Engineer: The target is the DNA mimic protein DMP19 C-terminal domain-containing protein from Gammaproteobacteria.

Target sequence: MKEGDLFLDRYDGQTVDDLINLQSTHRIDSIVLAFEASLDSRKEAGEKLTDAELVVLAIEAFEREVNNGGFSQFFYNSSVEYAPIIVNSLKSIGCDKLAELAQKSIDIVAVDVSNTEEVEDRMDPDDEVLEDVLGELDDIFYDIEEIPAYALFDFIKSNRKNIRLGDESIQFA

Starting minibinder: MRRFRYEPYDRPDNVDDVLDFFVDRNGLDDRAADRALRFARKRVDIDDVDDLAEILWFYERYRRYRRR

This is the structural model for those sequences.
Amino acid sequence: MKEGDLFLDRYDGQTVDDLINLQSTHRIDSIVLAFEASLDSRKEAGEKLTDAELVVLAIEAFEREVNNGGFSQFFYNSSVEYAPIIVNSLKSIGCDKLAELAQKSIDIVAVDVSNTEEVEDRMDPDDEVLEDVLGELDDIFYDIEEIPAYALFDFIKSNRKNIRLGDESIQFA
Amino acid sequence: MRRFRYEPYDRPDNVDDVLDFFVDRNGLDDRAADRALRFARKRVDIDDVDDLAEILWFYERYRRYRRR
């Protein structure tokens, strides 16, 4: 089914099926932001998320940070909490080329990405070599035809029984 | 098509002016402007003035959305 032209700018307590059905009127990349907004709110409230729910959060954080400021920004910001699962998350939604690229970024950073203190110590904005090497991956990111948000939407549909949304209204755009 | 969401009366009516407005409003340097265009190009026909304006409005929110 071809997506609609509208941009969804808030989550209003819709069900998973309600959000999926917005595809007929709304752009998919805005719909997945509603999923992210609700799931992130549940995570911040201390709820334990399923693996599928964490994939949604990891993918959206990754795509947002790399689009906005590149791979270095992904590792600088709180999005780094998803670094340990991002490669497998990208694979699980079928983004194999981006998964390979994300693995290269982790190899370049060259610390245990599950250790937040080591990543913080490694990520130095004055390290021009690190910034340049990661910047080369940013250029490759844009050349890869995979769009994680669209692959994620298909993943959400296949995993809808493992995705539970909150009842809060959230303005995200 | 949707209205340009920044301001009803500030909406540019051609592609180049939409991009210039977005770049100036967000203080983007050349690299950031290039990222925005590459994001847009993967999602819409950037020669469609309404689609370009809407995707750049979305991207502006996308850039500002922070989870720490």

Analyst: All structures and binding outcomes here are computed predictions, not experimental measurements.

Engineer: The first step is binder Tyr62 to Leu. On helix 3, the tyrosine rests against target Leu33, Glu63, Arg64 and Asn67 and hydrogen-bonds to Arg64's backbone. What happens?

Analyst: Predicted binding is about unchanged, so the starting design remains the template, the best so far. Leucine keeps only target Leu33, and binder Arg63 loses its backbone hydrogen bond to target Asn68. The ring's extra contacts seem dispensable here.

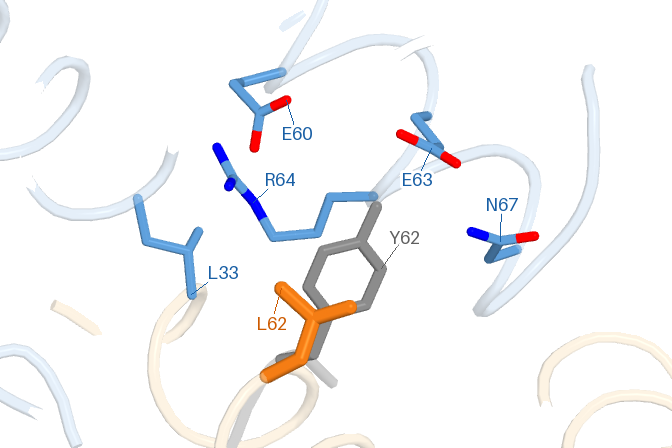
Binder Tyr62 (old, gray) to Leu (new, orange), with target Leu33, Glu63, Arg64 and Asn67 in blue. The close-ups each come from a single predicted structure, whose polar contacts are dashed; the description keeps to bonds found in a majority of the models.

Engineer: What about binder Glu54 to Asp with Ile55 to Val? Neither helix 3 residue consistently touches the target.

Analyst: Modelled binding holds level, and neither mutation is kept. Asp54 stays clear, Val55 grazes target Arg27, and binder Arg61 picks up target Phe7 and Asp9, without evident benefit.

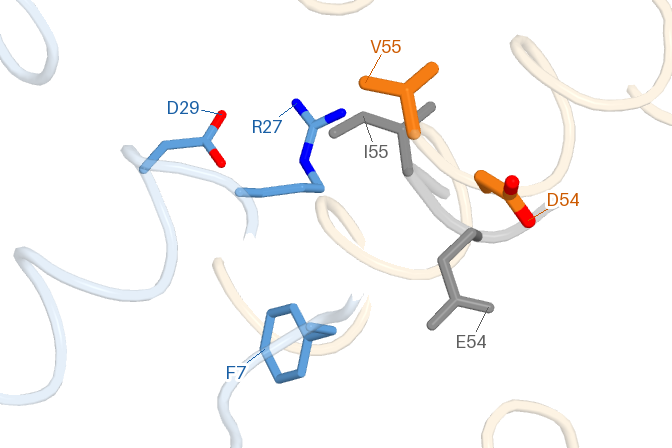
Binder Glu54 to Asp and Ile55 to Val, with target Phe7, Arg27 and Asp29.

Engineer: And binder Lys42 to Glu? From helix 2, the lysine hydrogen-bonds to the backbone of target Ile144 and Glu146 and touches Ile147.

Analyst: That is predicted to diminish binding and is dropped. No reliable bound arrangement emerges. Backbone carbonyls welcome lysine's positive amine, whereas glutamate cannot donate those bonds and is probably repelled by this acidic region.

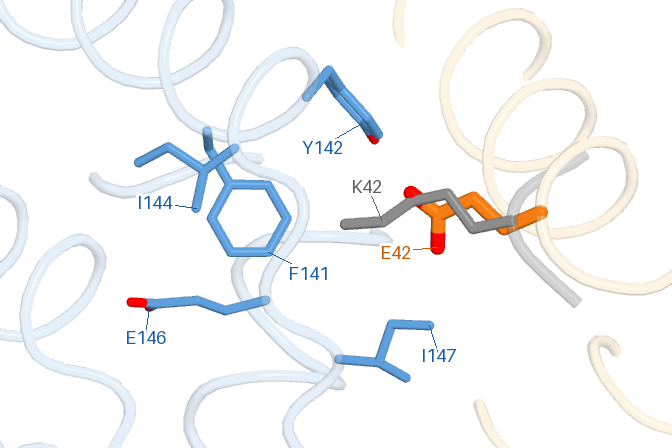
Binder Lys42 to Glu, with target Ile144, Glu146 and Ile147.

Engineer: How about binder Tyr62 to Gln, replacing the ring against target Leu33 and Arg64 with an amide?

Analyst: Little changes in expected binding, and the template stands. Glutamine only brushes target Arg64 and Asn68, again suggesting that the ring is optional.

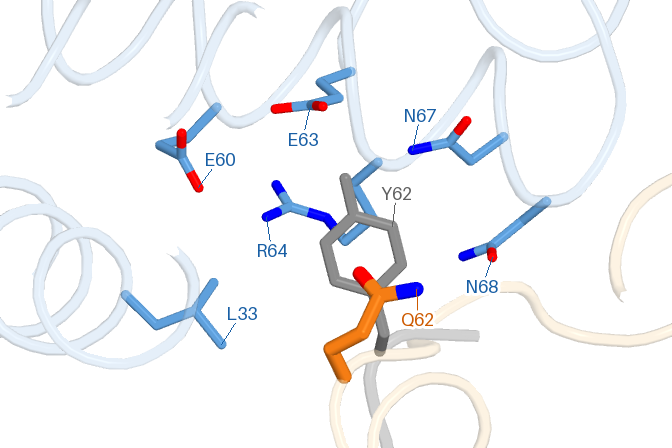
Binder Tyr62 to Gln, with target Leu33, Arg64 and Asn68.

Engineer: Binder Arg2, in the opening loop, touches target Leu6 and hydrogen-bonds to Asp5's backbone. What does Arg2 to Lys do?

Analyst: It is predicted to be neutral and is not kept. Lysine finds no lasting partner, while binder Arg61 gains a salt bridge to target Asp9, possibly compensating.

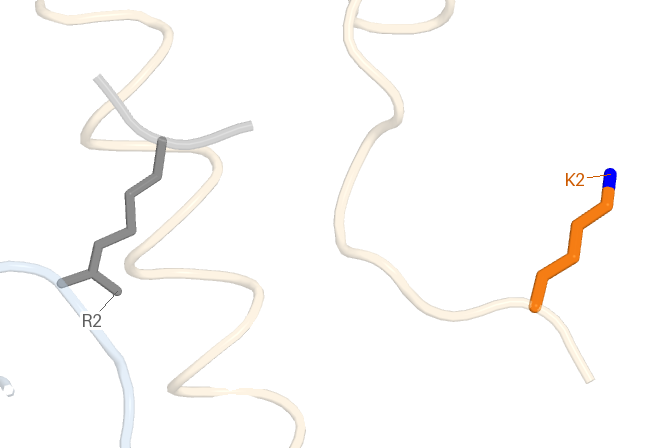
Binder Arg2 to Lys, with the old binder overlaid on the new pose and no target residue near enough to draw.

Engineer: At the other end, binder Arg68 lies against target Ser78. What about Arg68 to Gln?

Analyst: Computed binding is similar, so the template stays. Glutamine skims Ser78 and the binder shifts, its Tyr65 reaching target Ala37 while its Arg31 loses the salt bridge to target Asp138. These changes may cancel out.

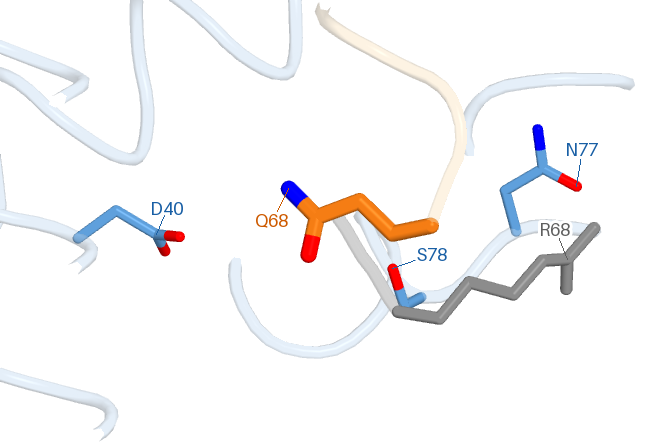
Binder Arg68 to Gln, with target Asp40, Asn77 and Ser78.

Engineer: What of binder Lys42 to Asp with Arg67 to Ile? The lysine holds the target's backbone, and the tail arginine forms a salt bridge with target Asp40.

Analyst: Together they are predicted to diminish binding, and both are discarded. The binder cannot be placed reliably. Losing positive charge against an acidic target is a plausible cause, though neither mutation is isolated.

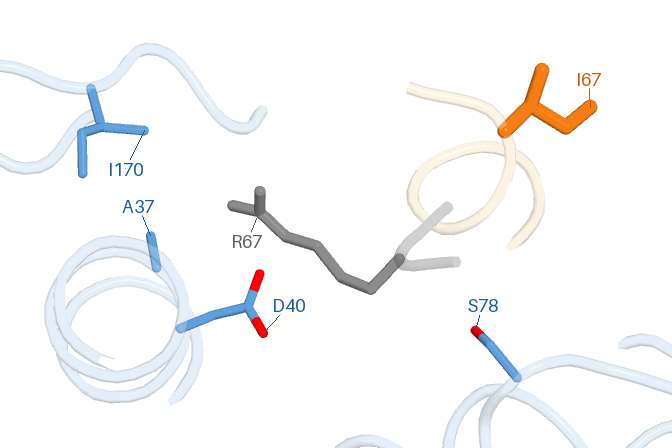
Binder Arg67 to Ile, overlaid on the earlier pose, with target Ala37, Asp40 and Ser78.

Engineer: And binder Phe39 to Asn with Lys42 to Ile? On helix 2, the phenylalanine leans on target Asn67, a turn away from that backbone-binding lysine.

Analyst: This pair is also predicted to diminish binding, leaving the template unchanged. Placement is again uncertain. Every Lys42 replacement removes the amine, which may be the common cause, but losing Phe39 could contribute.

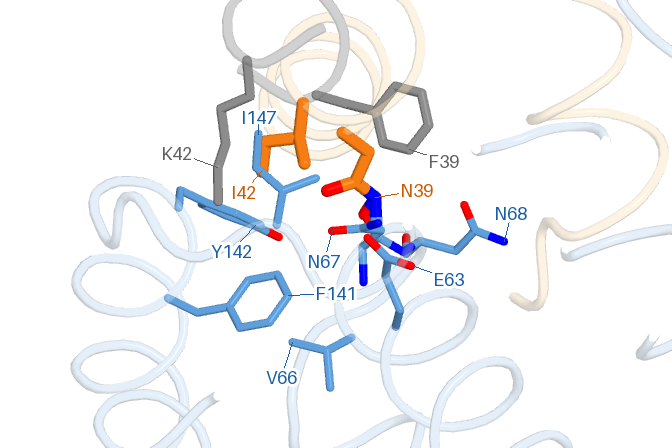
Binder Phe39 to Asn and Lys42 to Ile, with target Asn67, Tyr142 and Ile147.

Engineer: The next step pairs binder Glu54 to Asp with Tyr65 to Leu, both on helix 3. Glu54 has no regular partner, and Tyr65 touches target Arg64.

Analyst: The pair is predicted to boost binding and becomes the template. The binder repositions, with Leu65 meeting target Leu33, Arg64 and Phe172, and Asp54 grazing target Phe7. Leucine may fit that hydrophobic patch better. Asp54 appeared earlier in a neutral pair, which hints at Leu65 without isolating it.

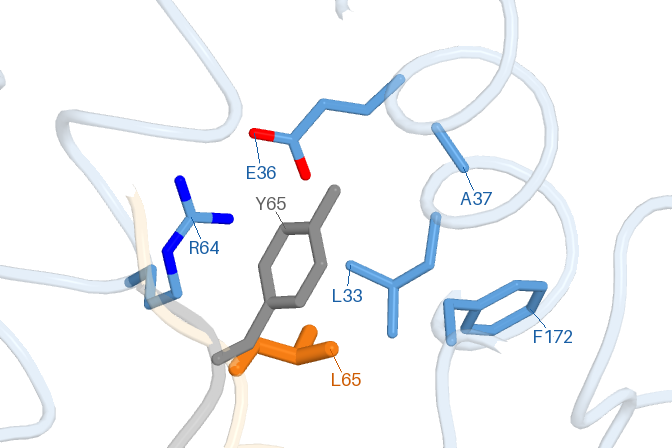
Binder Tyr65 to Leu, with target Leu33, Arg64 and Phe172.

Engineer: Just past helix 3, binder Arg66 has no persistent target contact. What about Arg66 to Ser?

Analyst: It is predicted to boost binding greatly and is carried forward. Serine hydrogen-bonds to target Glu65, Asn68 and Gln73, and binder Arg67's backbone also bonds to Glu65. A small hydroxyl probably fits this polar spot, where arginine is bulky and may be repelled by target Arg64.

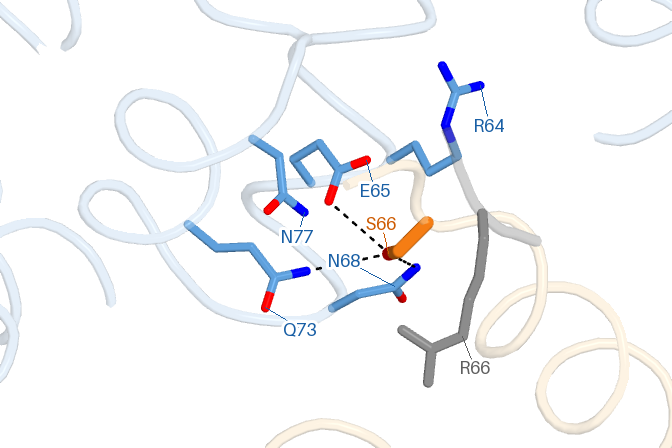
Binder Arg66 to Ser, with the old binder overlaid on the new pose, beside target Glu65, Asn68 and Gln73.

Engineer: Binder Arg61, on helix 3, now touches target Phe7 and Ala173 and forms a salt bridge with Asp9. How does Arg61 to Leu fare?

Analyst: Leucine is predicted to boost binding and joins the template. It nestles against target Leu33, Phe172 and Ala173, while binder Ile55 reaches target Phe7. Burying nonpolar surface apparently outweighs losing the salt bridge and the hydrogen bonds to target Gln73 and Glu146.

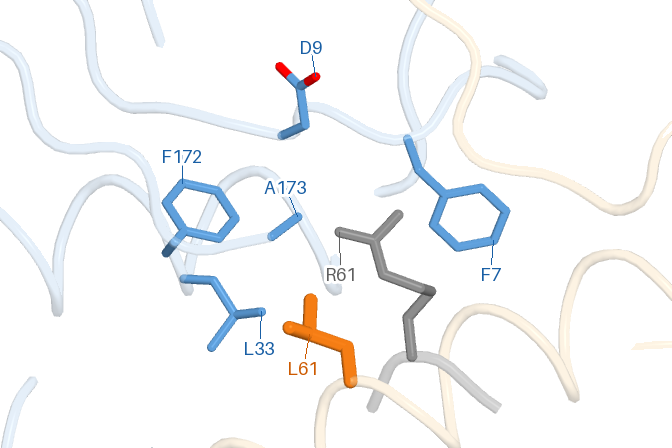
Binder Arg61 to Leu, with target Asp9, Leu33, Phe172 and Ala173.

Engineer: What about binder Tyr62 to Leu with Ser66 to Tyr? Tyr62 contacts target Leu33, Glu63 and Arg64, and Ser66 hydrogen-bonds to target Glu65 and Asn68.

Analyst: This step is predicted to diminish binding sharply and is dropped. Leu62 retains target Leu33 and Arg64, while Tyr66 lies against target Arg64, Glu65 and Asn68 without serine's hydrogen bonds. Binder Arg67 also loses its backbone bond to target Ser78. Since Leu62 is tolerated in the starting design, bulk at position 66 is the likelier cause.

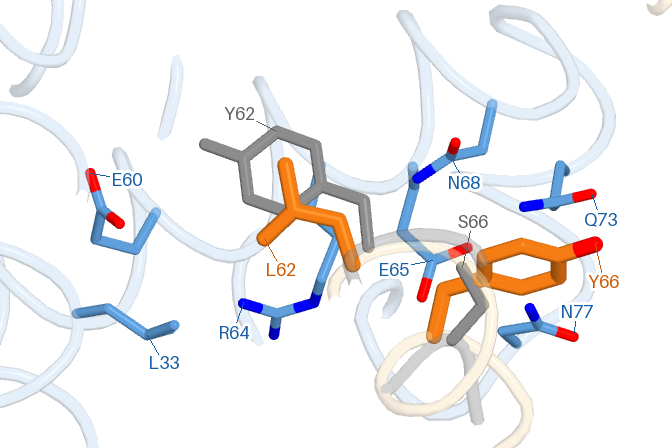
Binder Tyr62 to Leu and Ser66 to Tyr, with target Leu33, Arg64, Glu65 and Asn68.

Engineer: Binder Arg3, in the opening loop, only brushes target Asp5 and Phe7. What does Arg3 to Phe do?

Analyst: Predicted binding hardly moves, so the template stays. The ring makes glancing contact with target Phe7 and Asp9, probably burying too little to matter.

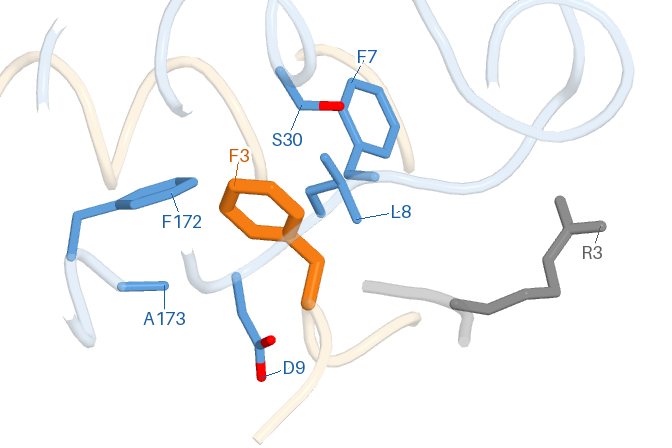
Binder Arg3 to Phe, with the old binder overlaid on the new pose, near target Phe7 and Asp9.

Engineer: Suppose that same Arg3 to Phe comes with binder Ala32 to Glu, at a helix 2 position without a stable target contact?

Analyst: The combination is predicted to diminish binding and is not kept. Neither new residue settles on the target, and binder Arg31 loses a salt bridge to target Asp139. Phe3 alone is neutral, which implicates Glu32, perhaps because its charge diverts Arg31 or repels the target's acids.

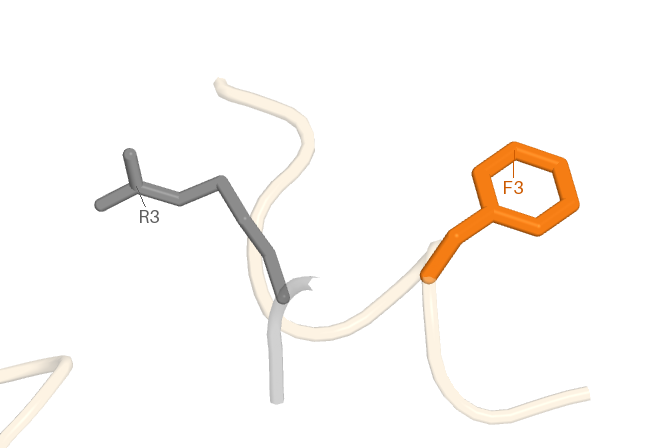
Binder Arg3 to Phe, with the old binder overlaid on the new pose and no target residue within drawing range.

Engineer: And binder Phe39 to Tyr with Tyr62 to Leu? Phe39 touches target Asn67, and Tyr62 touches target Leu33, Glu63 and Arg64.

Analyst: Expected binding is much the same, and neither is kept. Tyr39 still meets Asn67, while Leu62 keeps Leu33 and Arg64 and bonds through its backbone to target Asn68. This tolerance further suggests that Tyr66 drives the earlier sharp drop.

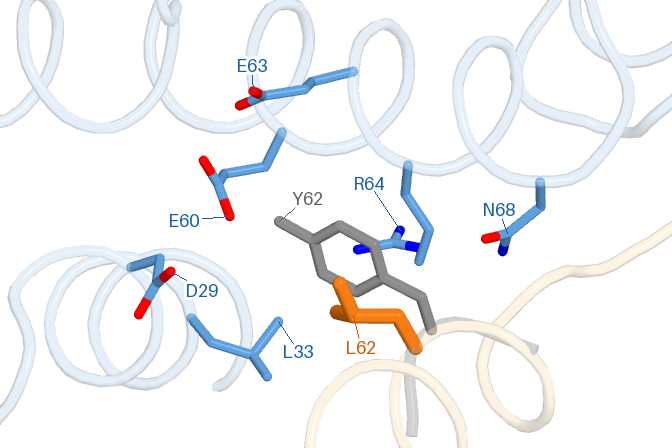
Binder Tyr62 to Leu, with target Leu33, Arg64 and Asn68.

Engineer: Which design is best overall?

Analyst: The template carrying Glu54 to Asp, Arg61 to Leu, Tyr65 to Leu and Arg66 to Ser, which is predicted to bind far better than the start.

Final sequence: MRRFRYEPYDRPDNVDDVLDFFVDRNGLDDRAADRALRFARKRVDIDDVDDLADILWFYELYRRLSRR

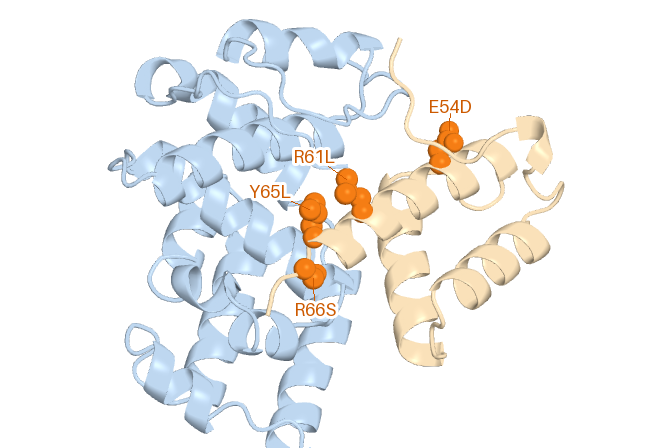
The final complex, with the target pale blue, the binder pale orange and the changed side chains as orange spheres.

Engineer: What does this target want from a binder?

Analyst: The predictions favor a positive helix 2. Binder Arg31, Arg35 and Arg38 face target Asp138, Asp139 and Asp143, binder Arg43 pairs with target Asp29 and Glu63, and Lys42 donates hydrogen bonds to the backbone of target Phe141 and Ile144.

On helix 3 they favor nonpolar side chains, with Ile55, Phe58, Leu61 and Leu65 covering the patch formed by target Phe7, Leu33, Phe172 and Ala173. Just beyond, they favor a small hydrogen-bonding residue, Ser66, against target Glu65 and Asn68.

Binder positions 2, 3, 62 and 68 tolerate the replacements tried, and position 39 appears to accept Phe or Tyr. The predictions argue against replacing Lys42, adding acids to helix 2 or putting a bulky side chain at position 66.